Q: The target is a DUF2203 domain-containing protein from an Elusimicrobiota bacterium.
Target sequence: MRYFSVKEAEALIGDLEEIFARARALRDQAEKKAQNVRALEEADTDPASAALERGQLMFLANGINECLGQVAALGAVPKGLDPALVDFPHRLDGREVYLCWSAGEKNISHYHGIEEGFGGRTPLPKKKAAS
Starting nanobody, numbered straight along the chain: QVQLQESGGGLVQAGGSLRLSCAASGSISDIVLAGWYRQAPGKQREFVAISLERLIIYAGSVKGRFTISRDNAKNTVYLQMNSLEPEDTAVYYCNVFLDADSYWGQGTQVTVSA

Co-folded model of the target and the binder:
């Protein structure tokens, strides 16, 4: 497991914003396509079109999985798309925590314990933490 | 390290039901993306169902008969299979993304007799 300093994690924000923008666009396309597939299946009048739409839906789902893999390849831990959340392994005063980032945040300013998640996050100490 | 334990497969008559489970142990985070896939003899592995947050997607061949669900407290993914048909006979695999990696189960045989 790679541990990040605050600066190392902040250096990845640009890449993360791009990856999550693509992942959310794919998710939105998949939701719309799923609605179309449901309508075609309910009508039961065009099975060839329904089959084609299902294939496209699988391709979109695979694309979302690839985006999660790209975040993981950076050493970060993707936690969700809505909201888009990432944790970075970090050591704070000798203990393991996660630096916490949500898409749209300009910097890394919070952390949480291994068991607490985004909702339990705490502001980082004001002085620069050693990493 | 993450380990997946699949269960719930077996032999069932057409029209019957089975519930597959895929439990992740040794993980430090919740499952982000979960899915079920299946492979019949001599065929390519095909998508069955995917769950990502509120987004749930089914293959058309199983929609209305199969339901994917999850219990985050147990880090377990389920596939409820109703109104089974002989064409559903396959090895079923769960796939989960958690702890920054993708994991596959060993596969569970489901056999539906006429």
């Amino acid at each position: 497991m790679r541990y990040f300093s605050v600066k190392e994690a902040e250096a990845l924000i640009g890449d993360l914003e791009e990856i999550f923008a693509r992942a959310r666009a794919l998710r939105d396309q998949a939701e719309k396509k799923a609605q179309n597939v449901r309508a075609l299946e309910e009508a039961d009048t065009d099975p060839a079109s329904a089959a084609l739409e299902r294939g496209q839906l699988m391709f979109l789902a695979n694309g979302i999985n690839e985006c999660l893999g790209q975040v993981a390849a950076l050493g970060a831990v993707p936690k969700g798309l809505d909201p888009a959340l990432v944790d970075f392994p970090h050591r704070l005063d000798g203990r393991e925590v996660y630096l916490c980032w949500s898409a749209g945040e300009k910097n890394i300013s919070h952390y949480h314990g291994i068991e607490e998640g985004f909702g339990g996050r705490t502001p980082l100490p004001k002085k620069k933490a050693a990493s | 390290q993450v380990q997946l334990q699949e269960s719930g497969g077996g032999l069932v008559q057409a029209g019957g039901s089975l519930r597959l489970s895929c439990a992740a142990s040794g993980s430090i985070s919740d499952i982000v993306l979960a899915g079920w896939y299946r492979q019949a003899p001599g065929k390519q592995r095909e998508f069955v169902a995917i769950s990502l947050e509120r987004l749930i997607i089914y293959a058309g061949s199983v929609k209305g008969r199969f339901t994917i669900s999850r219990d985050n407290a147990k880090n377990t993914v389920y596939l409820q299979m109703n109104s089974l048909e002989p064409e559903d006979t396959a090895v079923y695999y769960c796939n989960v993304f958690l702890d920054a990696d993708s994991y596959w189960g060993q596969g569970t045989q489901v056999t539906v007799s006429a």
Every structure and every binding effect discussed here is computed, and none has been measured at the bench. What happens to binding of the target when the binder carries V32A in CDR1 together with F97E in CDR3?

A: Binding probably deteriorates. The double mutant loses to the parent sequence, which stays as it was. Neither the old side chains nor the new ones can be placed reliably against the target, so the contacts don't explain the result. Chemically, V32A trims a greasy side chain and F97E swaps an aromatic ring for a negative charge, but the two effects can't be separated.

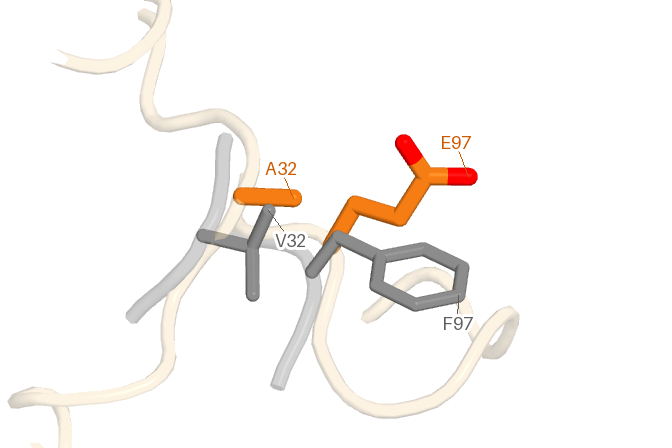
V32A and F97E, with the old side chains in gray, the new ones in orange and the old binder laid onto the new pose; no target residue is close enough to be drawn. These views use one predicted model apiece and draw its polar contacts as dashes; the text follows the consensus of the predictions, so the two can differ.

Q: How does binding shift, if at all, with I28Q in CDR1 plus L52R in CDR2?

A: It is predicted to shift downward, so the parent sequence is again unchanged. Both mutations replace an aliphatic side chain with a polar one, and L52R also adds a positive charge. That may not suit one or both positions, but no dependable contact is modelled before or after, so this stays a guess.

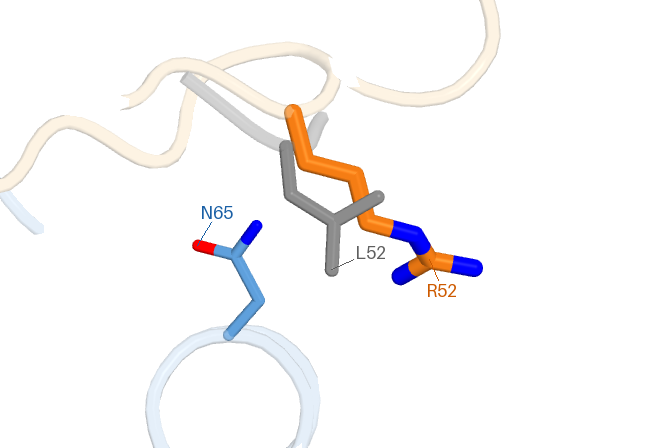
L52R, with the old binder laid onto the new pose and Asn65 of the target drawn.

Q: Give me a call on L33H, in CDR1: keep, cut, or indifferent?

A: Cut; predicted binding worsens. This mutation is alone, so the drop belongs to position 33. Leucine is purely hydrophobic and histidine is polar, which hints that a greasy side chain is preferred here. The modelled placement is too uncertain to show which target residues are involved. Leu33 stays.

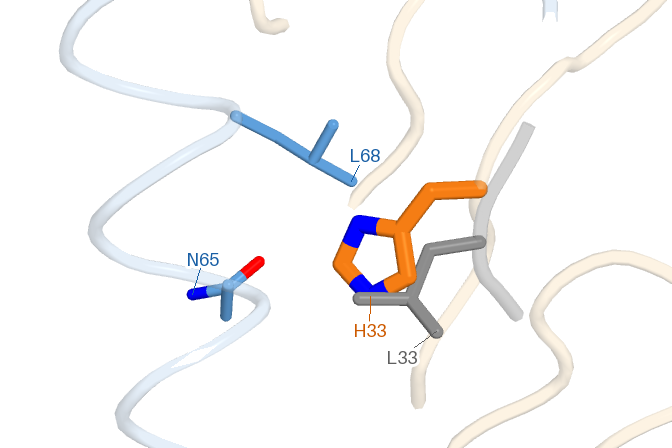
L33H, with Asn65 and Leu68 of the target drawn.

Q: Does the V32T variant represent an improvement in binding to the target?

A: No, a regression is predicted, and the parent sequence keeps Val32. Threonine is close to valine in size but carries a hydroxyl group, so the added polarity is the likelier problem. With no trustworthy contacts for either residue, that is inference from chemistry alone.

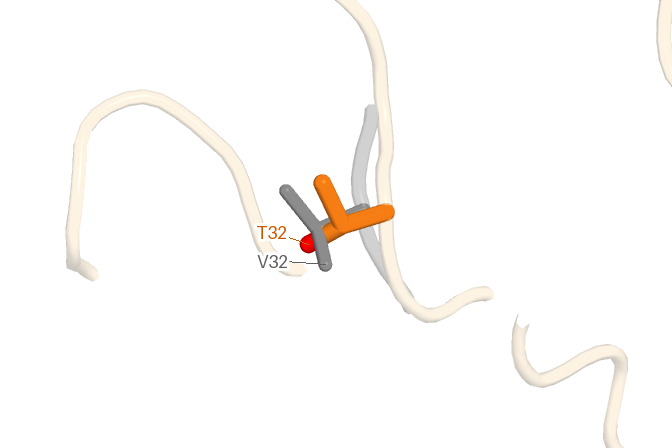
V32T, with the old binder laid onto the new pose; no target residue is close enough to be drawn.

Q: Explain how V32K, combined with I50M in CDR2, changes binding to the target.

A: It is expected to erode binding, so neither mutation is carried forward. V32K puts a long, charged side chain where a compact aliphatic one was, while I50M exchanges one hydrophobic residue for another. The lysine looks the more disruptive on paper, but the pair was tried together and the uncertain pose can't settle it.

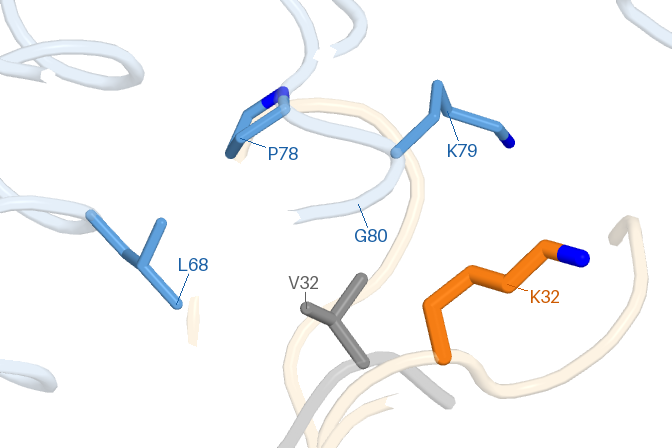
V32K, with Leu68, Pro78, Lys79 and Gly80 of the target drawn.

Q: What happens to binding when the binder carries L55R, in CDR2?

A: Binding probably improves, and by a large margin, so Arg55 joins the parent sequence. Leu55 had no reliable contact. Arg55 is modelled in salt bridges with the target's Asp28 and Glu31, on a helix, and Asp82, in a loop. It also lies against the target's Arg27, a like charge that could cost something. The likely reason for the gain is that a positive side chain now answers a cluster of acids, which leucine cannot do.

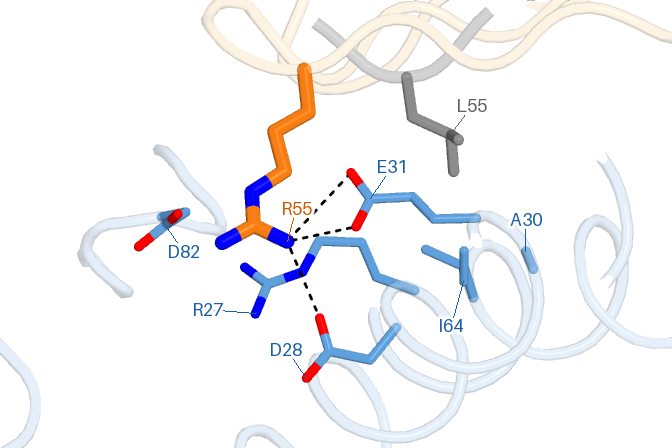
L55R, with Arg27, Asp28, Ala30, Glu31, Ile64 and Asp82 of the target drawn.

Q: And how does binding shift with E53D in CDR2 plus S102N in CDR3?

A: Upward, according to the predictions, and both mutations are kept. Glu53 had no lasting contact with the target. Asp53 sits against the target's Gly80, Leu81 and Asp82, and its side chain hydrogen-bonds to the backbone of Leu81 and Asp82. Residue 102 hydrogen-bonds to the target's Asn65 both as serine and as asparagine. Elsewhere, Leu33 no longer packs against Asn65, and a salt bridge within the binder, Glu46 to Arg54, disappears. The new contacts favor Asp53 as the source of the gain, though the pair doesn't prove it.

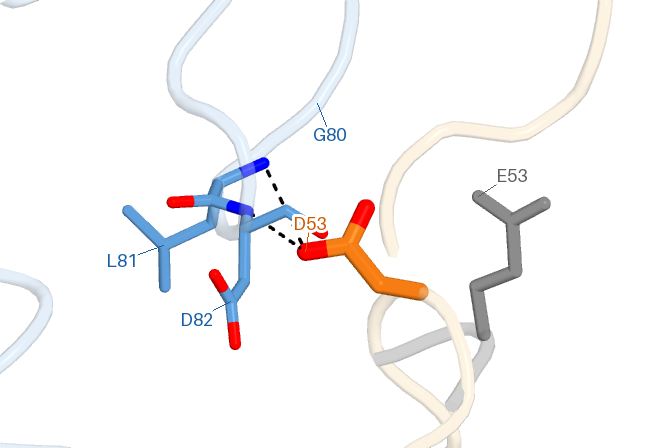
E53D, with Gly80, Leu81 and Asp82 of the target drawn.

Q: Give me a call on R55L with N102D: keep, cut, or indifferent?

A: Cut; binding is predicted to worsen greatly. The parent sequence keeps Arg55 and Asn102. Before the change, Arg55 bridges the target's Asp28, Glu31 and Asp82, and Asn102 hydrogen-bonds to Asn65. Afterwards neither new residue can be placed with confidence. Losing the positive charge beside those acids is a plausible cause, but N102D came along and may contribute.

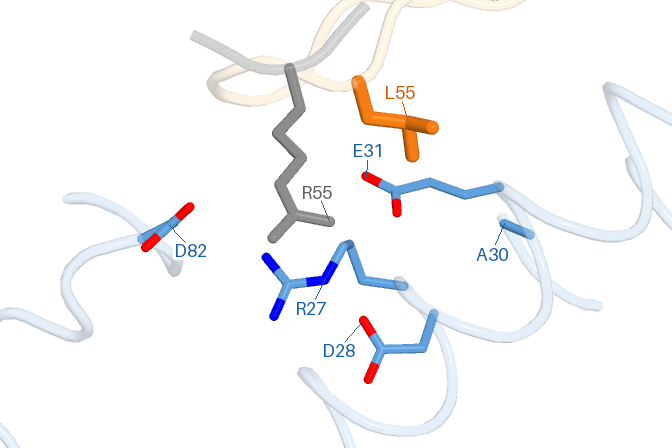
R55L, with Arg27, Asp28, Ala30, Glu31 and Asp82 of the target drawn.

Q: Does the variant with L52I and I56T, both in CDR2, represent an improvement?

A: Yes, a predicted improvement, and both mutations enter the parent sequence. The contacts don't explain it. Leu52 packs against the target's Arg27 and Leu81, while Ile52 keeps only Leu81. Residue 56 has no lasting target contact as either isoleucine or threonine. The gain belongs to the pair, with no way to divide it.

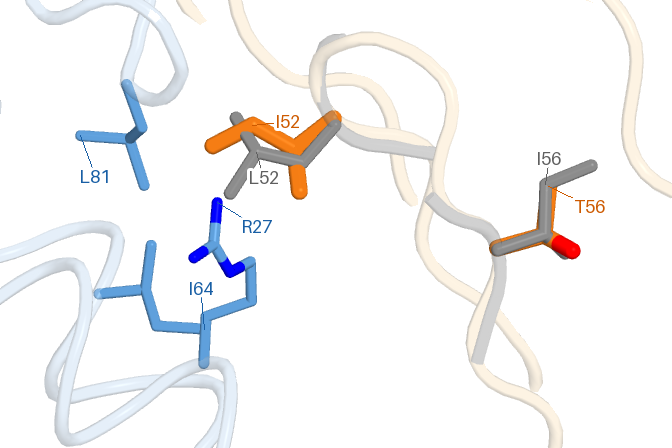
L52I and I56T, with Arg27, Ile64 and Leu81 of the target drawn.

Q: Explain how R55L with N102D changes binding on this updated parent sequence.

A: It is expected to erode binding badly, as it did on the earlier parent, and it is dropped. This time the pose is clearer. Leu55 still packs against the target's Arg27 and Glu31, and Asp102 still hydrogen-bonds to Asn65. What vanishes is the set of salt bridges from Arg55 to Asp28, Glu31 and Asp82. That points to lost charge pairing, although N102D can't be cleared entirely.

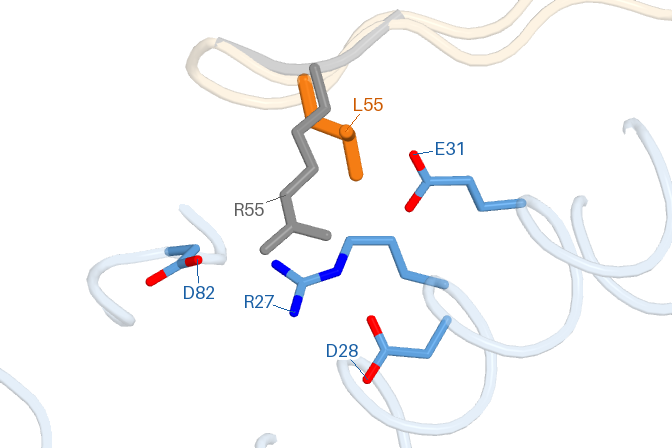
R55L on the updated parent, with Arg27, Asp28, Glu31 and Asp82 of the target drawn.

Q: What happens to binding when the binder carries I28V in CDR1 and D53V in CDR2?

A: Binding probably deteriorates, and severely, so the parent sequence stands. Ile28 made only a marginal contact with the target's Tyr98, and Val28 makes none that lasts. Asp53 loses its hydrogen bonds to the backbone of Leu81 and Asp82, leaving Val53 with a faint touch on both. Ala100 also lets go of Val77, and Asn102 of Asn65. New packing by Val32 on Gly80 and by Ile50 on Ala61 doesn't make up for this. Valine's inability to hydrogen-bond through its side chain is the likeliest reason, though the mutations came together.

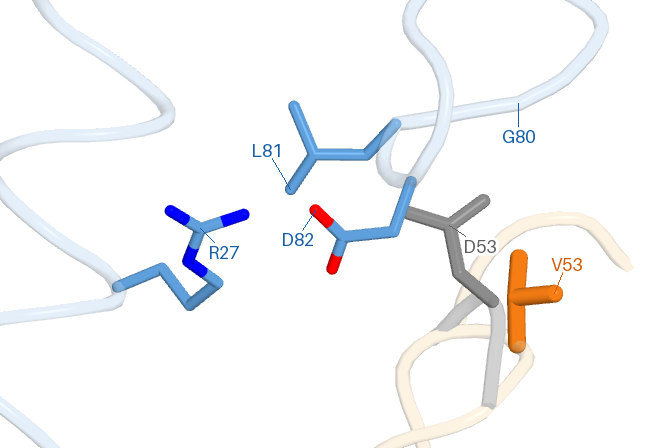
D53V, with Arg27, Gly80, Leu81 and Asp82 of the target drawn.

Q: How does binding shift with I52A plus D53V?

A: Sharply downward, by prediction, and neither is kept. Ile52 had packed against the target's Leu81, and Asp53 had held the backbone of Leu81 and Asp82. Neither replacement can be placed reliably. Alanine is smaller than isoleucine and valine can't replace aspartate's hydrogen bonds, so both may hurt; their shares are unknown.

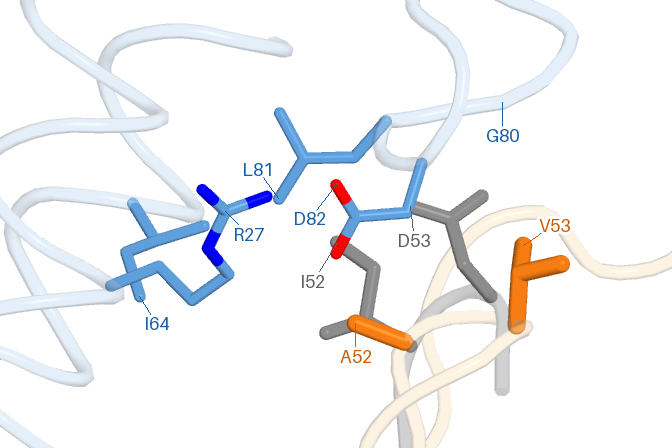
I52A and D53V, with Arg27, Ile64, Gly80, Leu81 and Asp82 of the target drawn.

Q: Give me a call on R55Y with F97A: keep, cut, or indifferent?

A: Cut; binding is predicted to be far worse. Arg55 gives up its salt bridges to the target's acids, which an uncharged tyrosine can't form. Phe97 had packed against the target's Leu68, Gly69 and Pro78, and alanine is too small to fill that space. Neither new residue has a dependable placement, and the blame can't be apportioned.

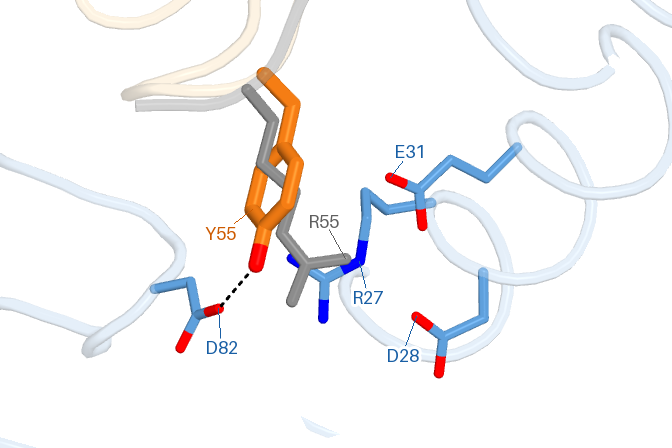
R55Y, with Arg27, Asp28, Glu31 and Asp82 of the target drawn.

Q: Does the L33S variant represent an improvement?

A: No, a predicted regression, so Leu33 stays. Leu33 packs against the target's Ile64 and Leu68. Ser33 gives that up for a hydrogen bond to Asn65. Ile52 gains packing on Ile64, but Ala100 loses Val77 and Asn102 loses its bond to Asn65. As with L33H, a polar residue probably serves this greasy patch poorly.

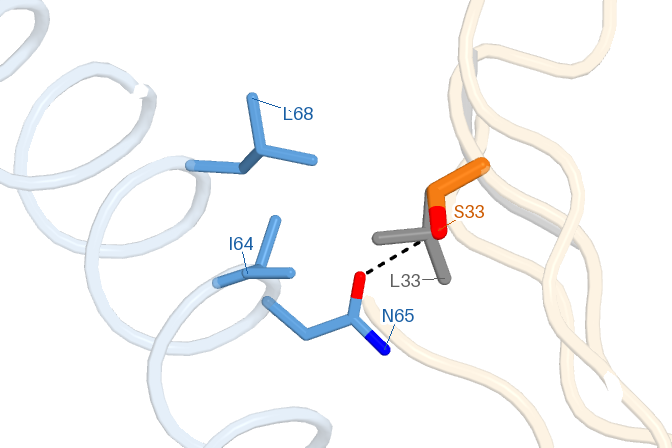
L33S, with Ile64, Asn65 and Leu68 of the target drawn.

Q: Explain how I57M in CDR2 with A100K in CDR3 changes binding.

A: It is expected to leave binding about as it is, so the parent sequence isn't replaced. Met57 packs against the target's Ala30 and Glu31 just as Ile57 did. Lys100 keeps Val77 and adds Ala72, while Ile50 picks up Ala61. The extra packing brings no predicted gain, and opposing effects within the pair could be hidden.

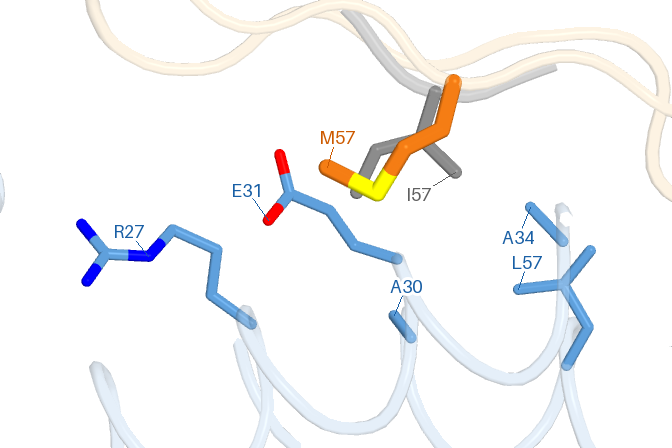
I57M, with Arg27, Ala30, Glu31, Ala34 and Leu57 of the target drawn.

Q: Which sequence ends up as the best?

A: The parent sequence reached with L52I and I56T, which also carries L55R, E53D and S102N. It is predicted to bind far better than the start, with a confidently modelled interface.
Best design: QVQLQESGGGLVQAGGSLRLSCAASGSISDIVLAGWYRQAPGKQREFVAISIDRRTIYAGSVKGRFTISRDNAKNTVYLQMNSLEPEDTAVYYCNVFLDADNYWGQGTQVTVSA

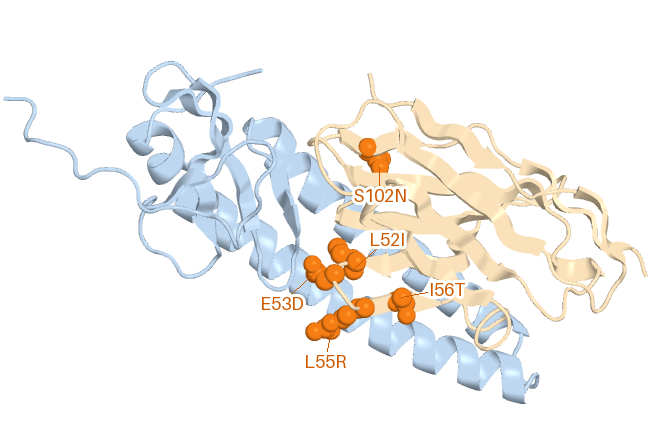
The whole final complex, with the target in pale blue, the binder in pale orange and the side chains that differ from the start as orange spheres.

Q: So what does this target want from a binder?

A: The predictions favor a positive charge at position 55, facing Asp28, Glu31 and Asp82. Arginine gave a large gain on its own, and both replacements, leucine and tyrosine, came with large losses, though always alongside another mutation. At position 53 they favor a short acidic side chain that can hydrogen-bond to the backbone of Leu81 and Asp82; valine failed there in two different pairs.

Around these, the target's helix and strand surfaces favor hydrophobic contact. Position 33 wants a greasy residue against Ile64 and Leu68, since histidine and serine each did worse alone. Val32 packs on Leu68 and Lys79. Threonine did worse there alone, and alanine and lysine did worse in pairs. Phe97 seems worth keeping against Leu68, Gly69 and Pro78, and an aliphatic residue at 52 against Leu81, but the evidence for both comes only from pairs.

Asn95 and Asn102 hydrogen-bond to the target's Asn65, while Tyr37 and Phe47 pack around Met58; of these, only 102 was varied, and never alone. Positions 57 and 100 look tolerant, at least when changed together. What to avoid, then, is removing the charge at 55, losing the hydrogen-bonding side chain at 53, or putting polar groups at 32 and 33.